The surface this binder covers on its target, a CHRD domain-containing protein from Acidiphilium, is a patch of strands and neighboring loops. The strands present threonine, methionine and histidines, while the loops add residues such as valine, proline and lysine.

Target sequence: MRLSATRIMPLTAAAVIAFSGVALAKVTYLHATLAPGAAVTGSMGKGKMTGHYNSNTHMLYWHVVYSHLTSKVTMSHFHGPAKPGENAPVLVPISGPHASPITGHAKITADQAKVLLDGMAYVNVHTVKFPAGEIRGQVETGK

Starting sequence of the 65-residue minibinder: DEDEEPVFKDDEELEESYEALYPQMRAKQPEAARRFRRAFRKYFGKDFRKAYRILMRFLYRVFAQ

The predicted pose of the binder on its target:
């Protein structure tokens, strides 16, 4: 038979102050199509990056798949600021194991996020045979 | 990062990678390439993890600019 007595958790004064503003999390989806850059000859490599950035937490998330690379992956990075076809310094390192799929996340600065969200970043994959980068793709917003 | 699986799993892969990478390092940054060669040769065949870390650090130094 029954029933525990009910328990009403007291409503905190937070309800009175909750007008201070409720901001919705802003998630921006990102993608890139990776292919050999103009200086790369002899590669049939290809890849795709998908990811997102959360402006409330400042967290960037990525998922990179690739195939047909000439040799083992040594490093991967986001670079910027750069227009399509330009080279730039490392913006955000892609740490961790580099076997496909490459997955990860990092907290980034507002300046790094602006480069990404303005379409001024590219992602690349470095290999033993192409240590300066075998495949790359400009990061675009949207799914 | 120290507990991640190495990109190159044994001395054979590490040596193949060194032979492919060293000429490209030399072309891009000759002084860094000489330091890399000296350090790598000191440990290759004797301490795999140290030789591996040296290779990965110089890859970053020379090519992640």
């Amino acid at each position: 038979m029954r029933l525990s007595a009910t328990r009403i958790m007291p409503l905190t004064a937070a309800a009175v102050i909750a007008f201070s503003g409720v901001a919705l999390a802003k998630v921006t989806y990102l993608h890139a199509t990776l292919a050999p850059g103009a200086a790369v000859t002899g590669s049939m490599g290809k890849g795709k990056m998908t990811g997102h950035y959360n402006s409330n937490t400042h967290m960037l998330y990525w998922h990179v798949v690739y195939s047909h690379l000439t040799s083992k992956v040594t490093m991967s990075h986001f670079h910027g600021p750069a227009k399509p076809g330009e080279n730039a310094p490392v913006l955000v390192p892609i740490s961790g194991p580099h076997a496909s799929p490459i997955t990860g996340h990092a907290k980034i600065t507002a300046d790094q996020a602006k480069v990404l969200l303005d379409g001024m970043a590219y992602v690349n994959v470095h290999t033993v045979k192409f240590p300066a980068g075998e495949i790359r793709g400009q990061v675009e917003t949207g799914k | 990062d120290e507990d991640e699986e190495p990109v190159f799993k044994d001395d054979e892969e590490l040596e193949e990678s060194y032979e492919a990478l060293y000429p490209q390092m030399r072309a891009k940054q000759p002084e860094a390439a000489r330091r890399f060669r000296r350090a790598f040769r000191k440990y290759f065949g004797k301490d795999f993890r140290k030789a591996y870390r040296i290779l990965m650090r110089f890859l970053y130094r020379v090519f992640a600019q």

Nothing here is measured in a lab: every structure and every outcome is computed.

Q: What happens with L to I at position 21, in the binder's first helix?

A: Predicted affinity rises. Leucine rests against target V128 and P131, whereas isoleucine meets only V128. The shorter contact list does not explain the gain, though the branched shape may fit better here. This variant becomes the working design.

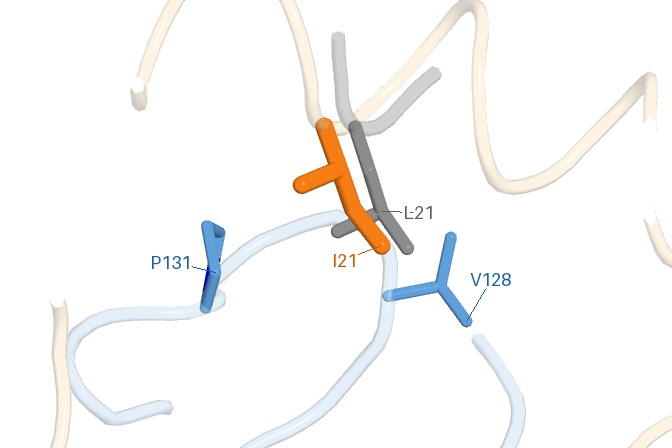
L to I at position 21 beside target V128 and P131, with the old side chain gray, the new one orange and target residues blue. Dashes in these pictures mark polar contacts in a single prediction; the text goes by what most predictions agree on, which may be fewer bonds.

Q: How about D to N at position 10, in a binder loop?

A: Predicted binding is about the same. Neither side chain holds a lasting contact with the target, which probably explains why removing the charge matters little. D10 stays.

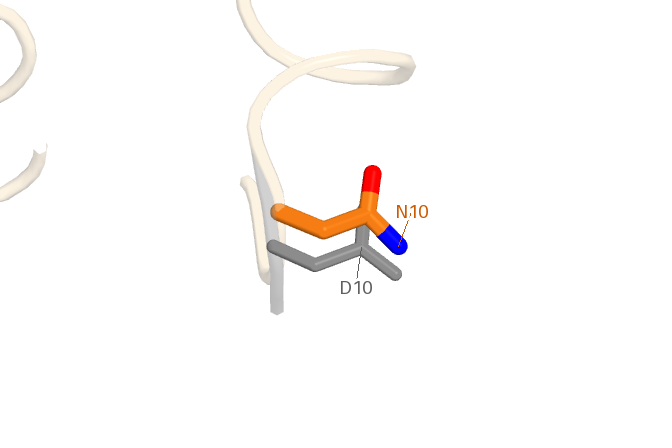
D to N at position 10, with no target residue near enough to draw.

Q: And Q to D at position 65, the binder's last residue?

A: The variant is predicted to bind far worse and is dropped. Glutamine only grazes target P89, yet with aspartate the binder cannot be placed reliably. The added negative charge may be responsible, but so light a contact leaves the cause unclear.

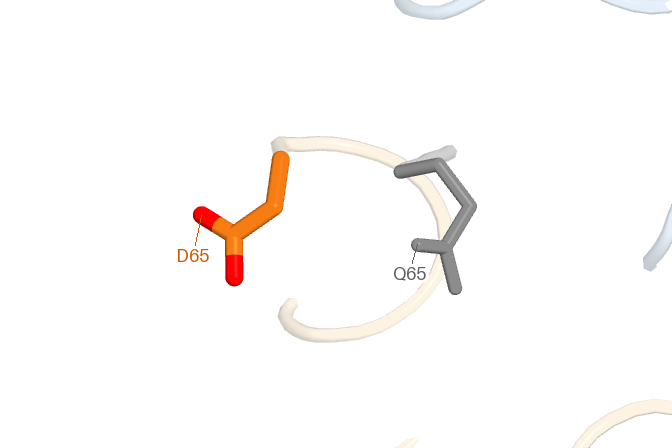
Q to D at position 65, with no target residue within drawing range.

Q: What follows from I to F at position 21?

A: Predicted affinity falls sharply. Isoleucine sits against target V128, while the phenylalanine variant has no dependable modelled arrangement. A position that takes leucine or isoleucine may lack room for an aromatic ring. I21 remains.

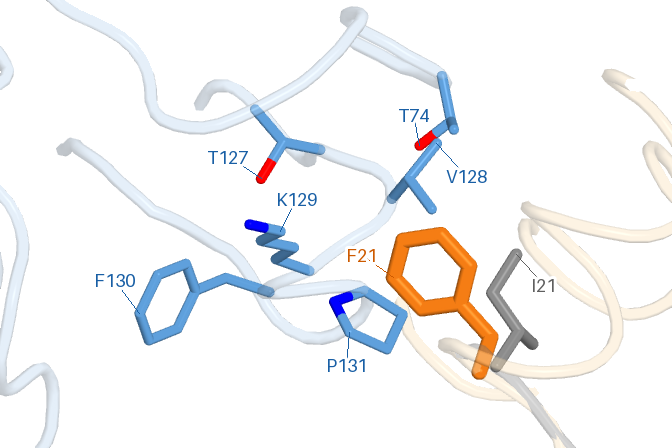
I to F at position 21, laid onto the earlier pose, with target T74, T127, V128, K129, F130 and P131.

Q: Further along the first helix, what does Q to F at position 24 do?

A: This swap is computed to be strongly unfavorable, so Q24 stays. Glutamine hydrogen bonds to the backbone of target K129 and leans on P131. Phenylalanine's side chain cannot make that bond, a plausible reason why no convincing complex emerges.

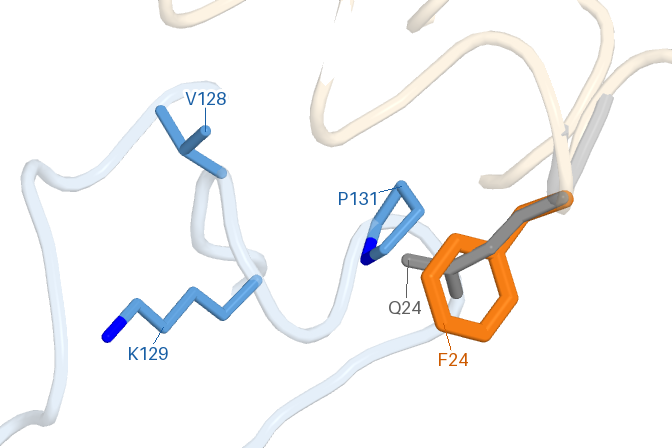
Q to F at position 24, laid onto the earlier pose, with target V128, K129 and P131.

Q: Suppose one step combines L to M at position 59, in the third helix, with A to S at position 64, in the loop beyond?

A: The pair greatly underperforms in silico and is set aside. Binder L59 lies against target T74 and M75, and A64 also meets M75; afterward, the binder's placement is uncertain. A more flexible chain or a new hydroxyl could disturb this largely nonpolar contact, but the effects cannot be separated.

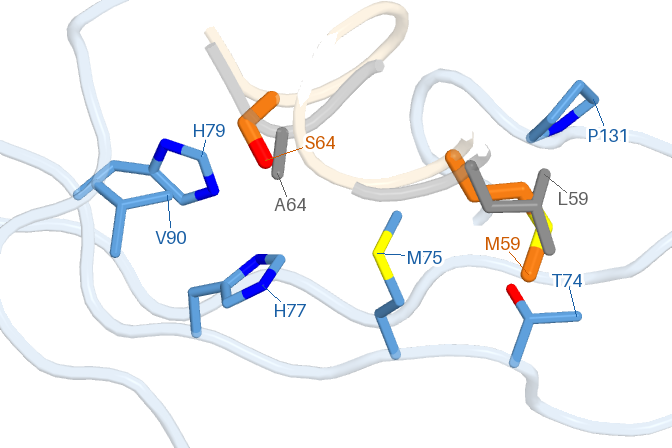
L to M at position 59 and A to S at position 64, with target T74, M75, H77, H79, V90 and P131.

Q: Back in the first helix, what comes of A to I at position 20?

A: The swap is predicted to boost binding greatly. Alanine hardly reaches target V128, while isoleucine presses against both V128 and K129. The larger side chain probably buries more of the valine and of the lysine's hydrocarbon stem. I20 joins the working design.

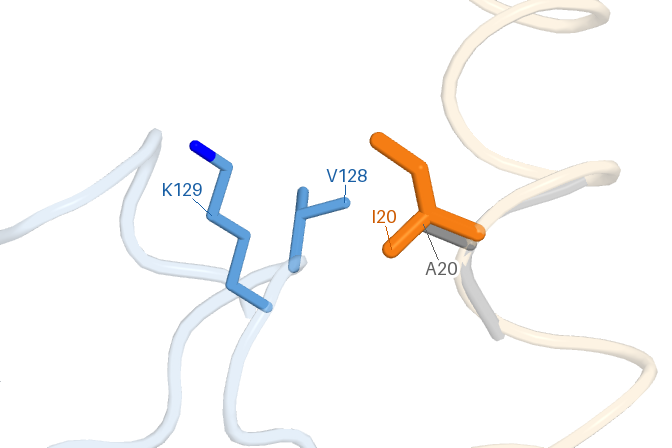
A to I at position 20, with target V128 and K129.

Q: What about two loop swaps, E to L at position 4 and A to F at position 64?

A: Predicted affinity falls steeply, and neither is kept. Binder E4 brushes target S95 and G96, whereas L4 settles on S95. F64 keeps alanine's contact with target M75 and adds H77, V90 and H126. Elsewhere, binder F8 and M56 gain contacts, but V7 loses its backbone hydrogen bond to target K72. The binder may be shifting out of its preferred seat, through either swap or both. More contact need not mean a better fit.

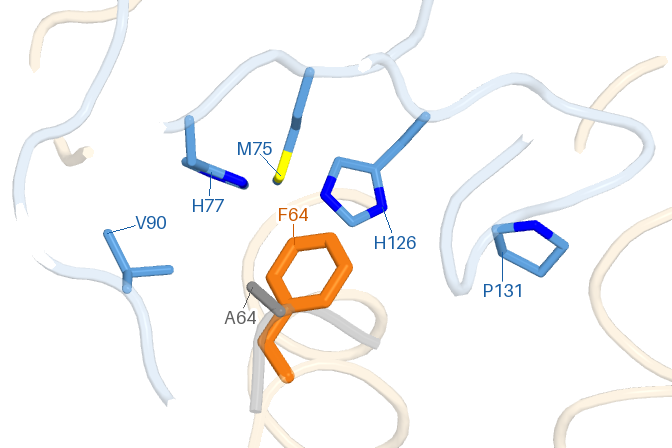
A to F at position 64, with target M75, H77, V90, H126 and P131.

Q: How does S to Y at position 17, in the first helix, fare?

A: It is predicted to diminish binding severely. Serine tucks against target V128, and with tyrosine no trustworthy placement is found. The ring is probably too large for the gap between helix and target. The working design is unchanged.

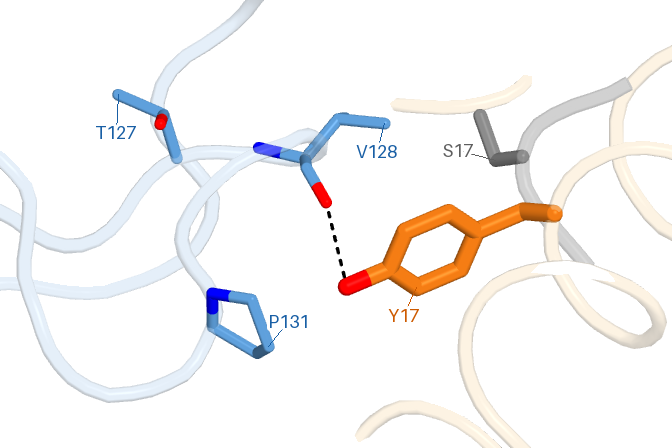
S to Y at position 17, with target T127, V128 and P131.

Q: What is the effect of I to K at position 21?

A: This variant is predicted to bind much worse, so I21 stays. Isoleucine offers target V128 a nonpolar partner, while lysine leaves the complex poorly defined. Burying a charge beside valine is likely costly, and the variants at this position together suggest a preference for a medium-sized aliphatic residue.

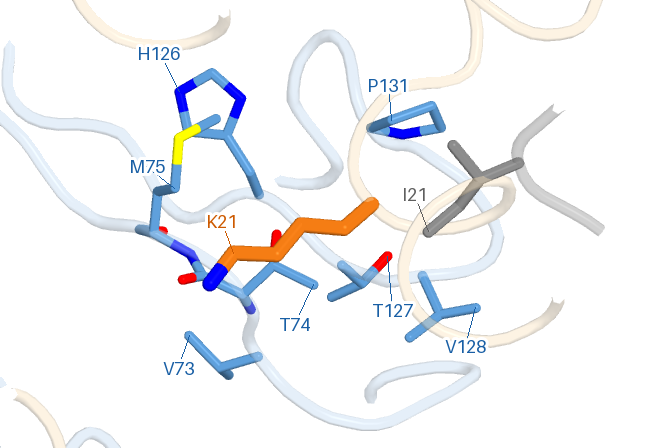
I to K at position 21, laid onto the earlier pose, with target residues including T74, H126, V128 and P131.

Q: What if E to Q at position 4 comes with S to A at position 17?

A: The pair outperforms the working design in silico, and both swaps are carried forward. Q4 rests on target G96, where glutamate only skims S95 and G96. A17 touches target V128 more lightly than serine does. Removing a charge may help the loop settle, and alanine generally favors helices, but neither swap can claim the gain alone.

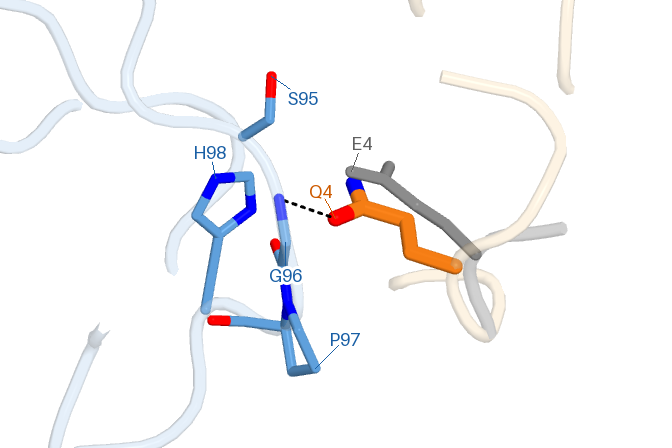
E to Q at position 4, with target S95, G96, P97 and H98.

Q: At the binder's first residue, what does D to S at position 1 bring?

A: Predicted affinity holds about level. Aspartate has a glancing contact with target G96, and serine has no persistent one, suggesting that this tip contributes little. D1 is retained.

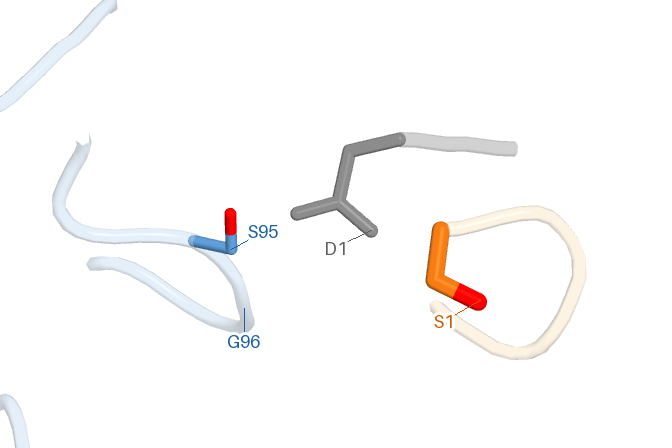
D to S at position 1, with target S95 and G96.

Q: In the third helix, how does F to I at position 63 turn out?

A: It is computed to be highly unfavorable. Phenylalanine covers target P131 and A132, while isoleucine meets M75, H77, V90 and H126 instead. Binder V7 picks up target T74, but Q24, M56 and A64 lose their packing against target P131, T74 and M75, respectively. Aromatic rings stack well on proline, and this one may hold the wider interface in register. F63 stays.

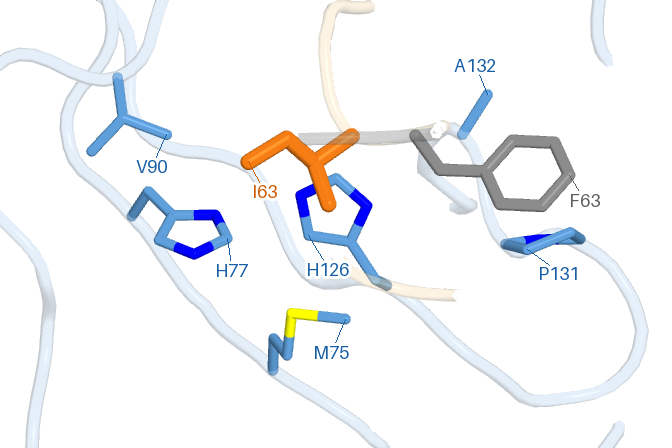
F to I at position 63, with target M75, H77, V90, H126, P131 and A132.

Q: Where does Q to D at position 24 lead?

A: Predicted affinity falls a long way, and Q24 is kept. Aspartate still touches target P131, but the hydrogen bond to the K129 backbone disappears. Aspartate is shorter, charged and, like phenylalanine, lacks a side-chain donor, so both results point toward that bond being important.

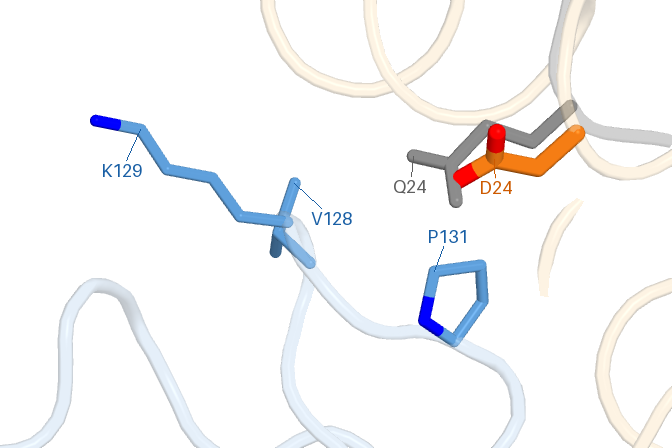
Q to D at position 24, with target V128, K129 and P131.

Q: What of Y to W at position 60 together with F to R at position 63, both in the third helix?

A: This step underperforms in silico by a wide margin and is discarded. Tyrosine contacts target M75 and V90, while tryptophan keeps only M75. Arginine trades phenylalanine's partners, target P131 and A132, for M75, V90 and H126. Binder V7 and V62 gain contacts, but Q24, M56 and A64 lose the same packing as with I63. That resemblance casts suspicion on the loss of F63, although W60 is not tested alone.

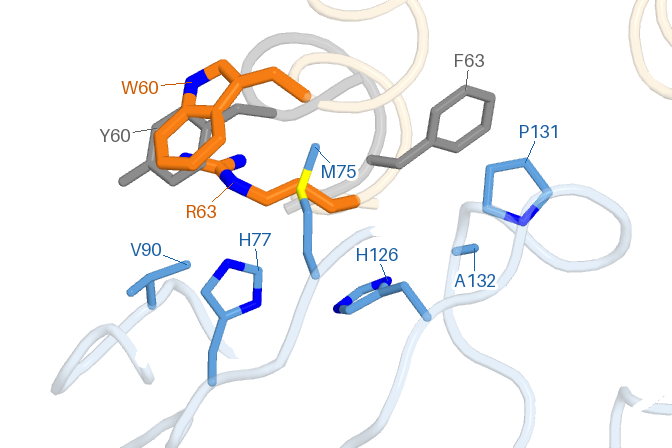
Y to W at position 60 and F to R at position 63, with target M75, H77, V90, H126, P131 and A132.

Q: And Y to L at position 60, by itself?

A: The swap is computed to be roughly neutral. Leucine gives up target V90 but stays against M75, so neither the ring nor the V90 contact appears essential. The working design keeps Y60.

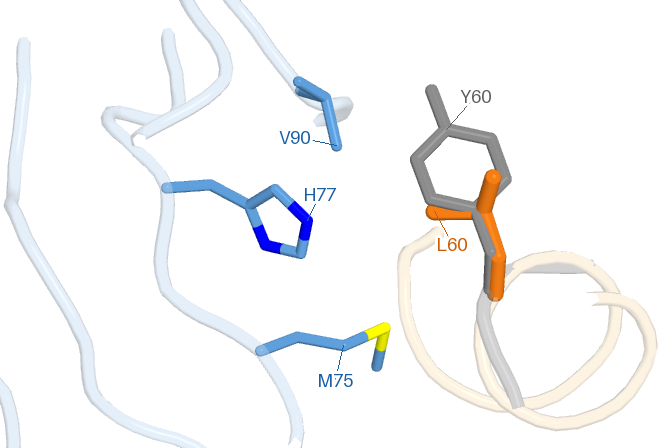
Y to L at position 60, with target M75, H77 and V90.

Q: Next door, what results from L to V at position 59?

A: The variant is predicted to bind worse. Leucine spans target T74 and M75, whereas valine reaches only M75. The shorter side chain probably leaves part of this strand uncovered, and it is also less suited to a helix. L59 remains.

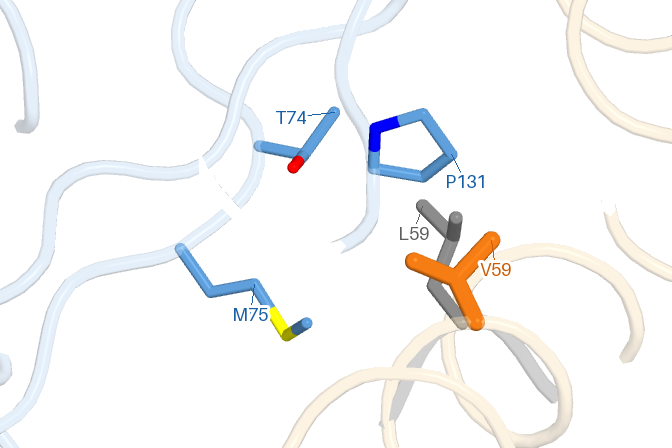
L to V at position 59, with target T74, M75 and P131.

Q: What happens with D to E at position 1 plus R to K at position 26, in the first helix?

A: Predicted binding hardly moves, and neither swap is adopted. Glutamate loses aspartate's faint touch on target G96, and neither residue at position 26 engages the target consistently. Both swaps preserve charge outside the main interface, which likely explains the result.

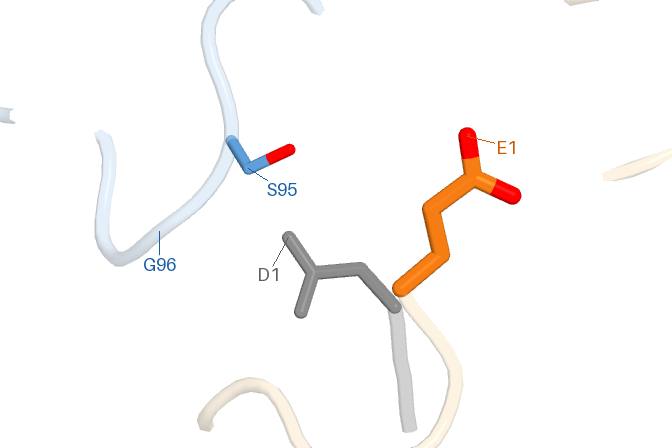
D to E at position 1, with target S95 and G96.

The best design overall carries E to Q at position 4, S to A at position 17, A to I at position 20 and L to I at position 21. It is predicted to bind far better than the start, with a confidently modelled interface.

Its sequence: DEDQEPVFKDDEELEEAYEIIYPQMRAKQPEAARRFRRAFRKYFGKDFRKAYRILMRFLYRVFAQ

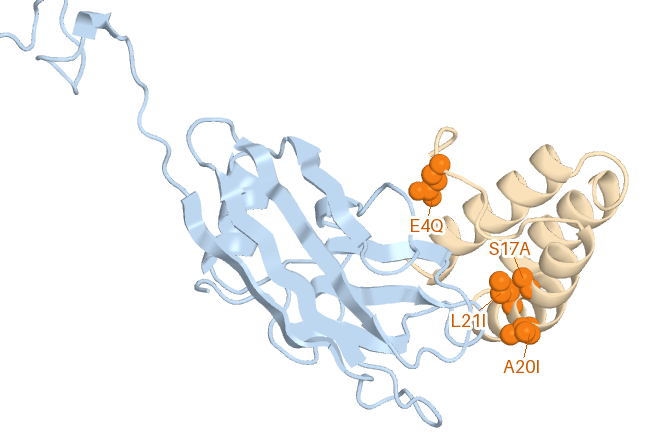
The whole final complex, with the target pale blue, the binder pale orange and side chains that differ from the start as orange spheres.

The predictions favor a binder that surrounds target V128 with nonpolar side chains: isoleucines at positions 20 and 21, alongside F8, with a small residue at 17. They favor glutamine at 24 to hydrogen bond with the target's K129 backbone, and phenylalanine at 63 over target P131 and A132. On the strand, leucine at 59 spans target T74 and M75, alanine at 64 meets M75, and either tyrosine or leucine serves at 60. Target K72 is held by a backbone hydrogen bond from binder V7 and a salt bridge from E13, though neither position is varied.

The predictions argue against bulk at binder position 17, an aromatic ring or positive charge at 21, losing the amide at 24, shortening 59, replacing the ring at 63, and aspartate at 65. Serine and phenylalanine at 64 also deserve caution, although each appears only in a paired swap.